# Designing an antibody Fv against a Eubacteriales nuclease

The target was a nuclease from Eubacteriales: MEIKDNYTRRAIVVNVVDGDTVDVDIDLGYYMIARHRVRLLRVNSPEKFGETRQAGFAAKEFTTNELLGKEVFLVSKKTDSFKRWLGEIYYNKDGELRNISDELLKSGNAIEYMV

The starting Fv, numbered sequentially along each chain: VH: QVQLQESGPGLVKPSETLSLTCTVSGGSISARKRLWGWIRQPPGKGLEWIGSIYNLELPKYNPSLKSRVTISVDTSKNQFSLKMNSMTAADTAVYYCARDGDDDDDDDDLDEDLYFAYWGQGTLVTVSS VL: QSALTQPPSVSGAPGQRVAISCTGSSANIGGGYGVHWYQQLPRTAPKLLIYGNRKRPSGVPDRFSGSQSGTSASLVITGLQPEDEADYFCQSWDVRSDSMVFGTGTKVTVL

The two are predicted to dock like this:
């Protein structure tokens, strides 16, 4: 028997920083909860400053409406810095499993970004 | 106000290990959500990040140095330290310890992160036989 | 990728405007990581001048300003004064190398 860790954890989205960045409470099991900042993979939302300010706030509003307060599945294997993790976030909407990065791209609230 | 002071030897022989300590006053090394770092500057040259520790978690290091660098914390002495093995003449530099700013780390703006607001005065380390 | 690119030097007369560029990549400045600026007077430690692209710490005059666009950032000094003669370094985080990166440094000379 081979036991694998797929790096998937249940989490609750507790804050939306901008269109591509959220804070989550991660269920680590064993009665352990960890709050971390997650940068969404594969997307870059517009800057909330300068000429793109309105689009940046629109992207933040989109992610807020889709995720805030909801139970999600976080897939994360590494950090991008000291203060945040890189990840994919999956959630249920209308009986359908969705990925917020895909939804940001489909809605035009982010452009494709590969780091 | 937080103050930082580097201490350690000013002269190190080639192949030996450098040990530097940063003593923190006017604040606590155990303060939550604080970034502590080591930066060096060879004479007449630019700044080079050595490594940092955030929130007393696992450190991150400059990839070019990480095989020979260790950052550690002694909370009982309010200090954090740098150990660098296998010193060479290229490691001659002024070594600084530093801490991030006092701003709220819970803000919604990532562009305010990962900078150094408080610096020690620096200590010159010369690697010479 | 190991350093952000800055011009080696810029100069201006007192009262004039100078600008210092800081060029990075999509892995640092272009990835939305903040650009920070330090002033280093001769034989002193660096001093934080600008953080978060454009914010000034208490005590930094408003003739210093920062901006960021694309993969580049800029520090502007207006009303140049003799005490502004120093080295200036930009700094950001680079996610590809998982490291903090400094700019190559710019010496500002006041004529």

All structures and binding effects here came from computation, not from experiment.

## Round 1

Replacing D with L at position 107, in CDR-H3 of VH, scored level with the starting design, which remained the template. The start had no reliably predicted binding mode. The leucine only grazed the target's V17 and R37, apparently too little to matter.

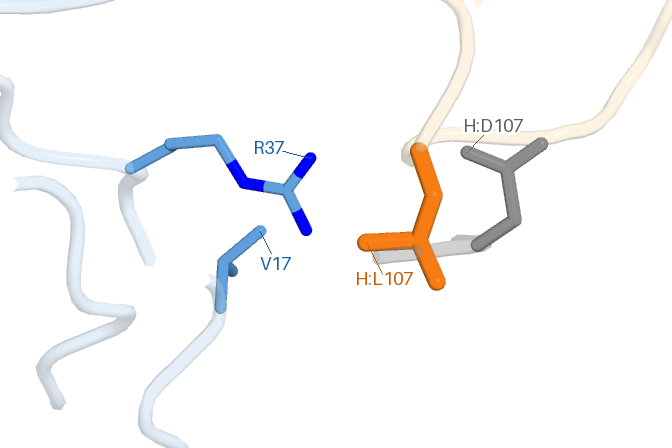
VH D to L at position 107 near target V17 and R37, with the old side chain gray, the new one orange and target residues blue. The close-ups each come from a single predicted structure, whose polar contacts are dashed; the text follows the consensus of the predictions, so the two can differ.

## Round 2

Y to A at position 54, in VH's CDR-H2, scored below the template. Neither version docked convincingly, so contacts could not explain the cost of removing the ring.

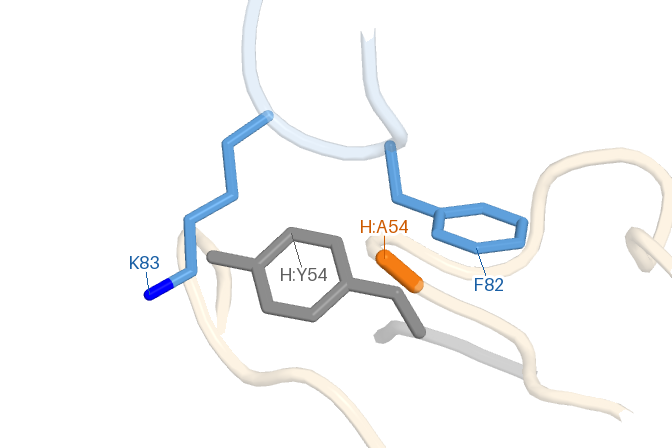
VH Y to A at position 54, with target F82 and K83.

## Round 3

Another CDR-H2 replacement, S to D at position 52 of VH, came in below the template. The placement remained uncertain with the added charge, leaving no structural explanation.

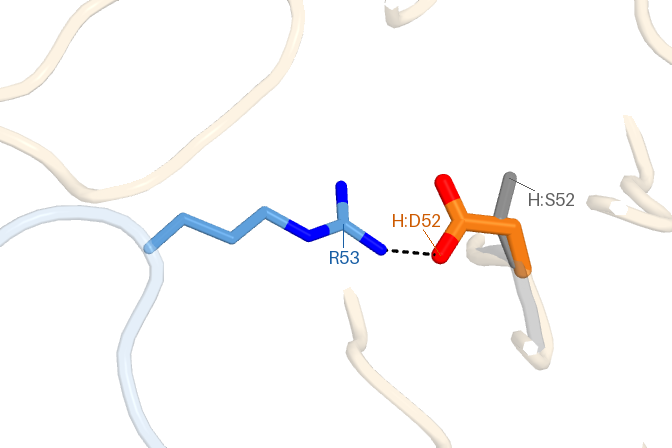
VH S to D at position 52, overlaid near target R53.

## Round 4

L to D at position 114, in VH's CDR-H3, scored far above the template and took its place. The Fv now had a credible pose, with the aspartate hydrogen-bonded to the target's S81. A polar side chain may have helped seat the loop in a way leucine could not.

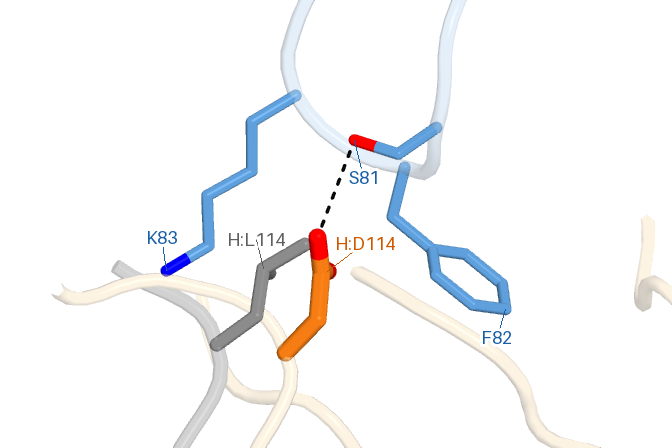
VH L to D at position 114, with target S81, F82 and K83.

## Round 5

Three VH replacements in CDR-H3 came together: D to R at position 109, L to S at position 110 and D to S at position 111. The variant scored above the template and was carried forward.

VH D109 had made no lasting contact. The arginine formed salt bridges with the target's acidic D18, D20 and E47 and hydrogen bonds with its N44, S45 and R84, despite the like charge of its R39 nearby. VH L110 had rested against target V17, T21 and R37, whereas neither serine held a contact.

VH E112 also gained a salt bridge to target R37, while VH D113 lost one to target K83 and VH D114 let go of target S81. Charge matching by the arginine was a plausible benefit, but this round did not isolate it.

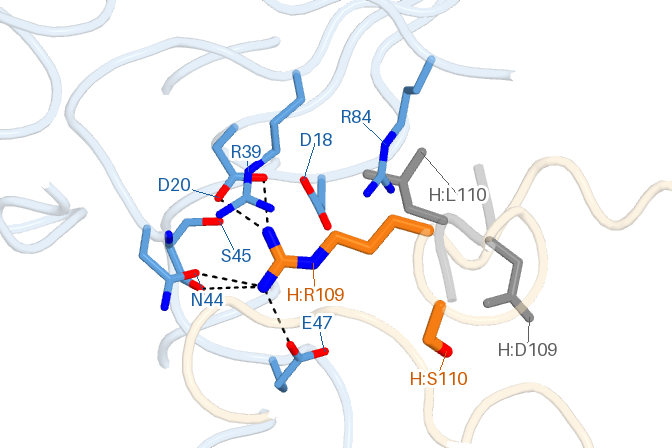
VH D to R at position 109 and L to S at position 110, overlaid with target D18, D20, R39, N44, S45, E47 and R84.

## Round 6

This round combined D to L at position 100 and D to Y at position 105, in VH's CDR-H3, with A to G at position 27, in VL's CDR-L1. It scored far below the template, and the pose became unreliable.

VH D100 had formed a salt bridge with target K83, which leucine cannot do. VH D105 had no stable partner, and VL A27 only brushed target Y113 and V115. The lost charge pair was a reasonable but unproven suspect.

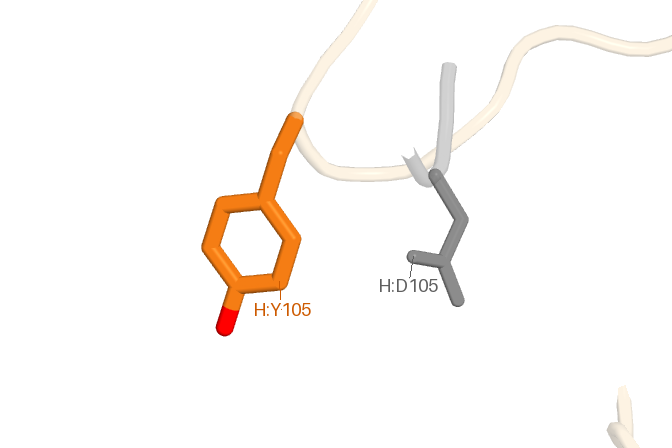
VH D to Y at position 105, overlaid on the template's pose.

## Round 7

S to V at position 52 and Y to E at position 54, in VH's CDR-H2, joined R to I at position 96, in VL's CDR-L3. Together they fell far below the template.

VH S52 and Y54 had both lain against target F82, with the tyrosine also reaching target K83, while VL R96 merely skimmed target V115. No dependable pose survived, possibly because the seat for F82 was disturbed.

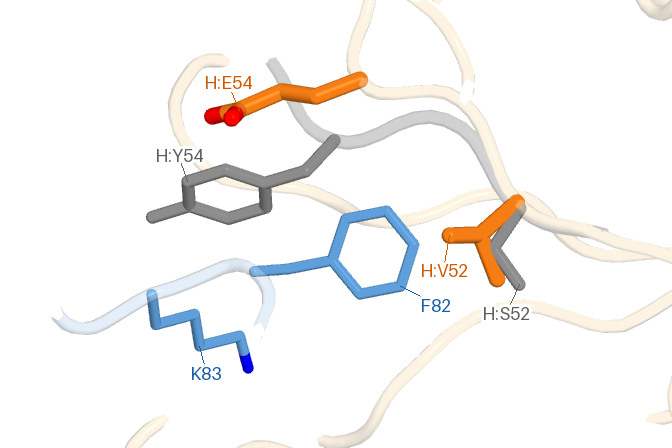
VH S to V at position 52 and Y to E at position 54, overlaid with target F82 and K83.

## Round 8

On its own, Y to R at position 54 of VH scored far below the template. The tyrosine had leaned on target F82 and K83, and with arginine the Fv no longer docked reliably. Alanine, glutamate (with other replacements) and arginine had all fared poorly here, suggesting that the aromatic ring mattered more than charge.

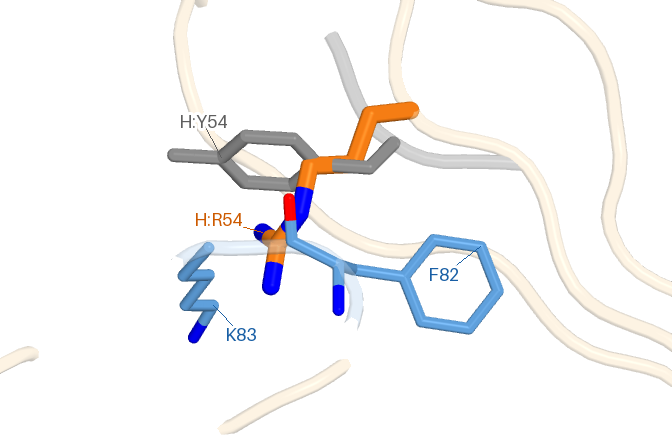
VH Y to R at position 54, overlaid with target F82 and K83.

## Round 9

Y to F at position 33, in VL's CDR-L1, landed below the template. The phenylalanine still touched target D80 and also met target R84, but lost the tyrosine's hydrogen bond to D80. Salt bridges from VH E112 and D113 to target R37 and R84 vanished too, so the hydroxyl may have helped align the wider interface.

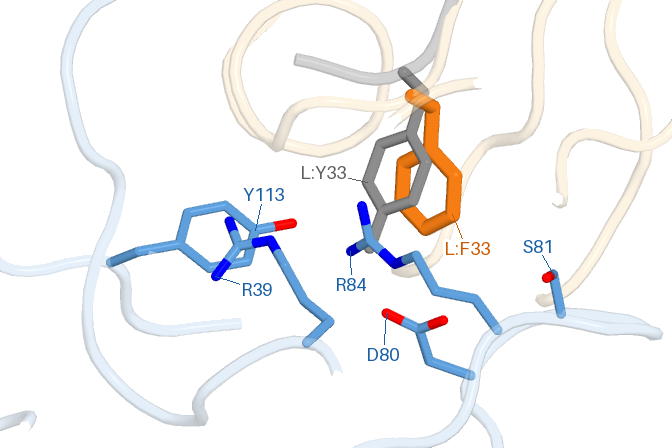
VL Y to F at position 33, with target R39, D80, S81, R84 and Y113.

## Round 10

With G to D at position 31, also in VL's CDR-L1, the design scored far below the template. The glycine's backbone had hydrogen-bonded to target R39. Aspartate made a salt bridge with R39 instead and pressed against target Y113, but VH R109 lost its bond to target S45, and VH D113 its bridge to target R84. A side chain here may have crowded the interface, outweighing the attractive charge pair.

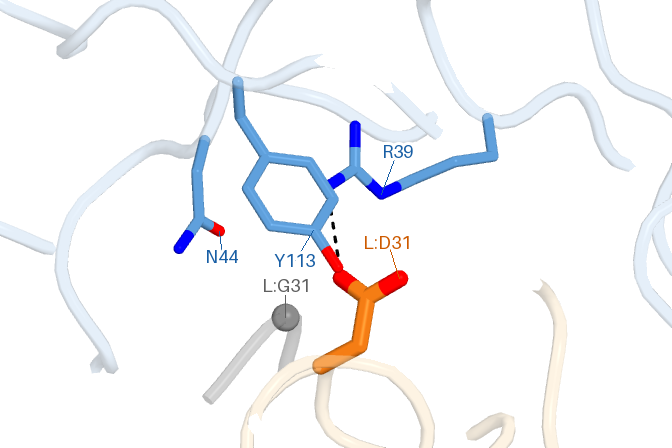
VL G to D at position 31, with target R39, N44 and Y113.

## Round 11

P to I at position 59, in VH's CDR-H2, scored above the template and succeeded it. The proline had no persistent contact, and isoleucine only grazed target F82, but neighbouring VH L58 now settled against that ring. Removing proline's backbone constraint may have let the loop fit more closely.

Elsewhere, VH R109 traded its salt bridge with target D18 for a backbone hydrogen bond, and VH E112 lost its packing against target R37.

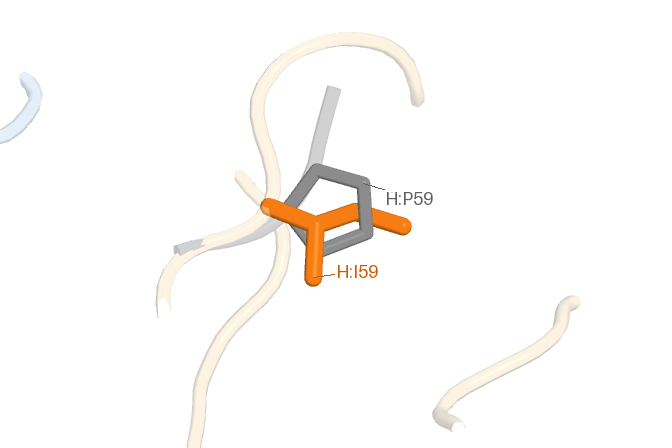
VH P to I at position 59.

## Round 12

A score below the template followed K to H at position 33, in VH's CDR-H1. Neither residue engaged the target consistently. VH D107, D108 and R109 lost contacts with target K48, F49 and D18, respectively, hinting at an indirect effect on CDR-H3.

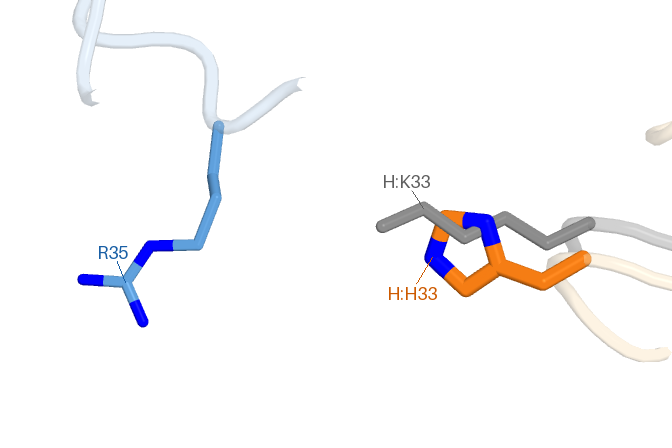
VH K to H at position 33, with target R35.

## Round 13

VH received E to R at position 57 in CDR-H2, plus R to D at position 109 and D to A at position 114 in CDR-H3. The combination scored below the template.

VH position 57 stayed out of contact. Aspartate at 109 gave up the arginine's network around target D18, D20 and E47, which would be expected to repel it, and only brushed target V17 and R37. Alanine at 114 still touched target F82 but lacked the hydrogen bond that aspartate had by then formed with its backbone. Either loss could have contributed.

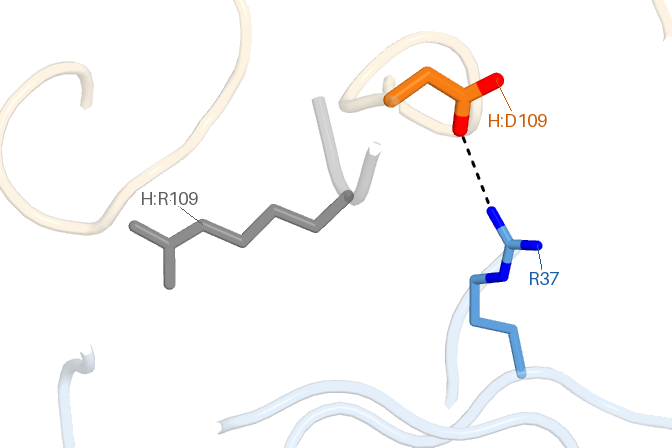
VH R to D at position 109, overlaid near target R37.

## Round 14

S to N at position 52 (CDR-H2), D to N at position 100 and D to K at position 107 (both CDR-H3), all in VH, scored far below the template.

The original residues had supplied, in order, contact with target F82, a salt bridge to target K83 and a backbone hydrogen bond to target K48. Asparagine cannot preserve that bridge, and lysine might repel K48, but without a trustworthy pose the causes could not be separated.

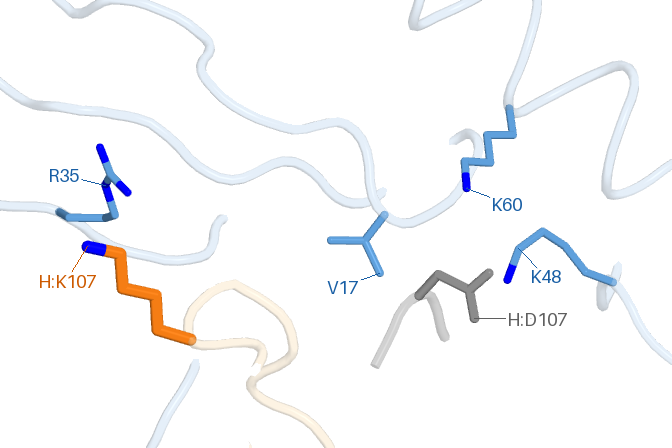
VH D to K at position 107, overlaid with target V17, R35, K48 and K60.

## Round 15

In VL, S to K at position 26 and G to A at position 31 (CDR-L1) accompanied R to Y at position 54 (CDR-L2). The result was far below the template.

All three kept their contacts, with target Y113, R39 and F49 respectively. Like the earlier aspartate, VL A31 also pressed on target Y113. Meanwhile VH R109 lost its hydrogen bond to target N44 and moved near the like-charged target R84. This fitted crowding at VL position 31 without proving it.

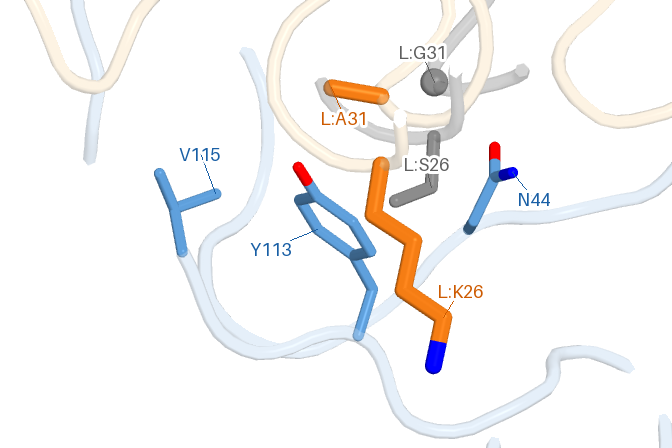
VL S to K at position 26 and G to A at position 31, with target N44, Y113 and V115.

## Round 16

R to Y at position 109 of VH scored below the template. The tyrosine lay against target F49, abandoning the salt bridges to target D20 and E47 and the surrounding hydrogen bonds. This lone replacement supported the idea that the acidic patch suited a long, positive side chain.

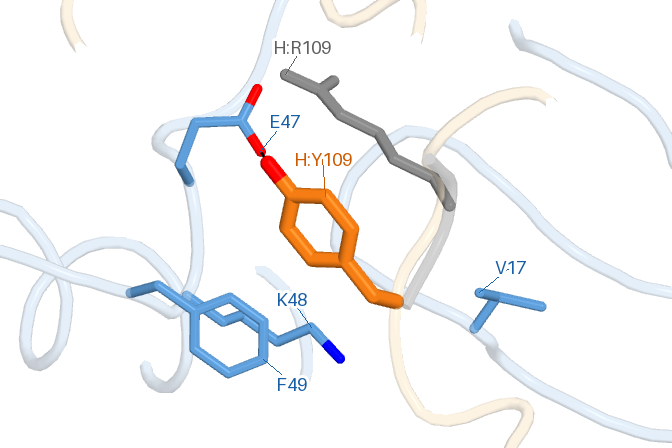
VH R to Y at position 109, overlaid with target V17, E47, K48 and F49.

## Round 17

D to N at position 108, in VH's CDR-H3, ended up below the template. The aspartate had touched target F49 while sitting close to the like charges of target D18 and E47. Asparagine removed that apparent repulsion, but left F49 and bonded through its backbone to target R37. VH D107 also released target K48, so the loop's rearrangement may have cost more than neutralizing the charge gained.

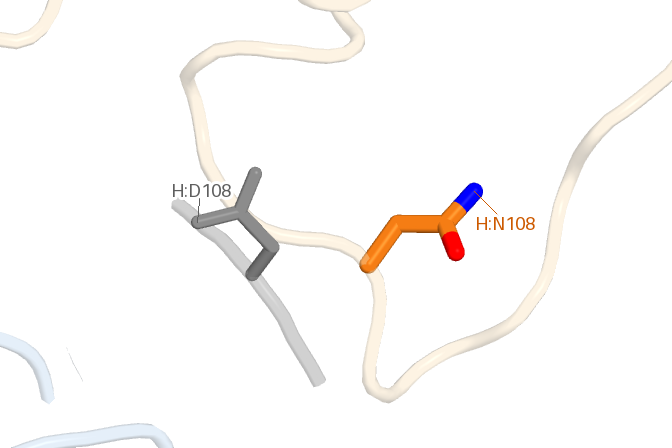
VH D to N at position 108, with the template overlaid on the variant's pose.

## What this target wants

The best design came from round 11 and scored far above the start, with a confidently predicted interface. It carried VH I59, R109, S110, S111 and D114: VH: QVQLQESGPGLVKPSETLSLTCTVSGGSISARKRLWGWIRQPPGKGLEWIGSIYNLELIKYNPSLKSRVTISVDTSKNQFSLKMNSMTAADTAVYYCARDGDDDDDDDRSSEDDYFAYWGQGTLVTVSS VL: QSALTQPPSVSGAPGQRVAISCTGSSANIGGGYGVHWYQQLPRTAPKLLIYGNRKRPSGVPDRFSGSQSGTSASLVITGLQPEDEADYFCQSWDVRSDSMVFGTGTKVTVL

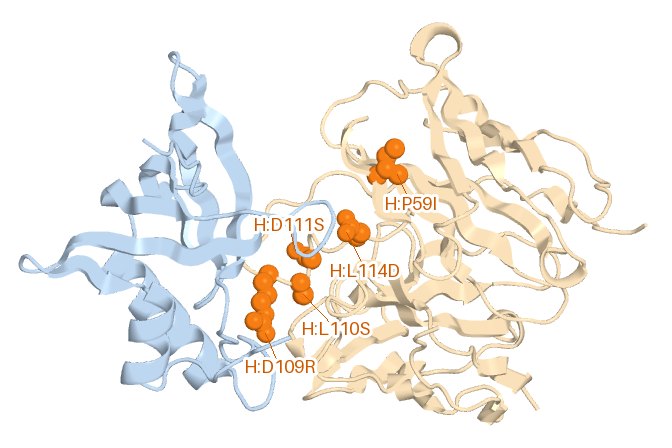
The final complex, with the target pale blue, the binder pale orange and side chains that differ from the start as orange spheres.

The predictions favored a largely hydrophobic cradle for target F82, built from VH L35, W49, S52, Y54 and L58 with VL W93. The aromatic VH Y54 was especially worth keeping, and isoleucine was preferred to proline at VH 59.

In CDR-H3, they favored arginine at VH 109 for the target's acidic patch, and aspartate at VH 108 and 114. Acidic VH D100, E112 and D113 paired with target K83, R37 and R84, although their individual contributions were not tested. In VL, the preferences were tyrosine at 33, hydrogen-bonded to target D80, and glycine at 31, beside target R39.

The predictions argued against removing the ring at VH 54, the positive charge at VH 109 or the hydroxyl at VL 33, and against adding a side chain at VL 31, even one that offered a salt bridge.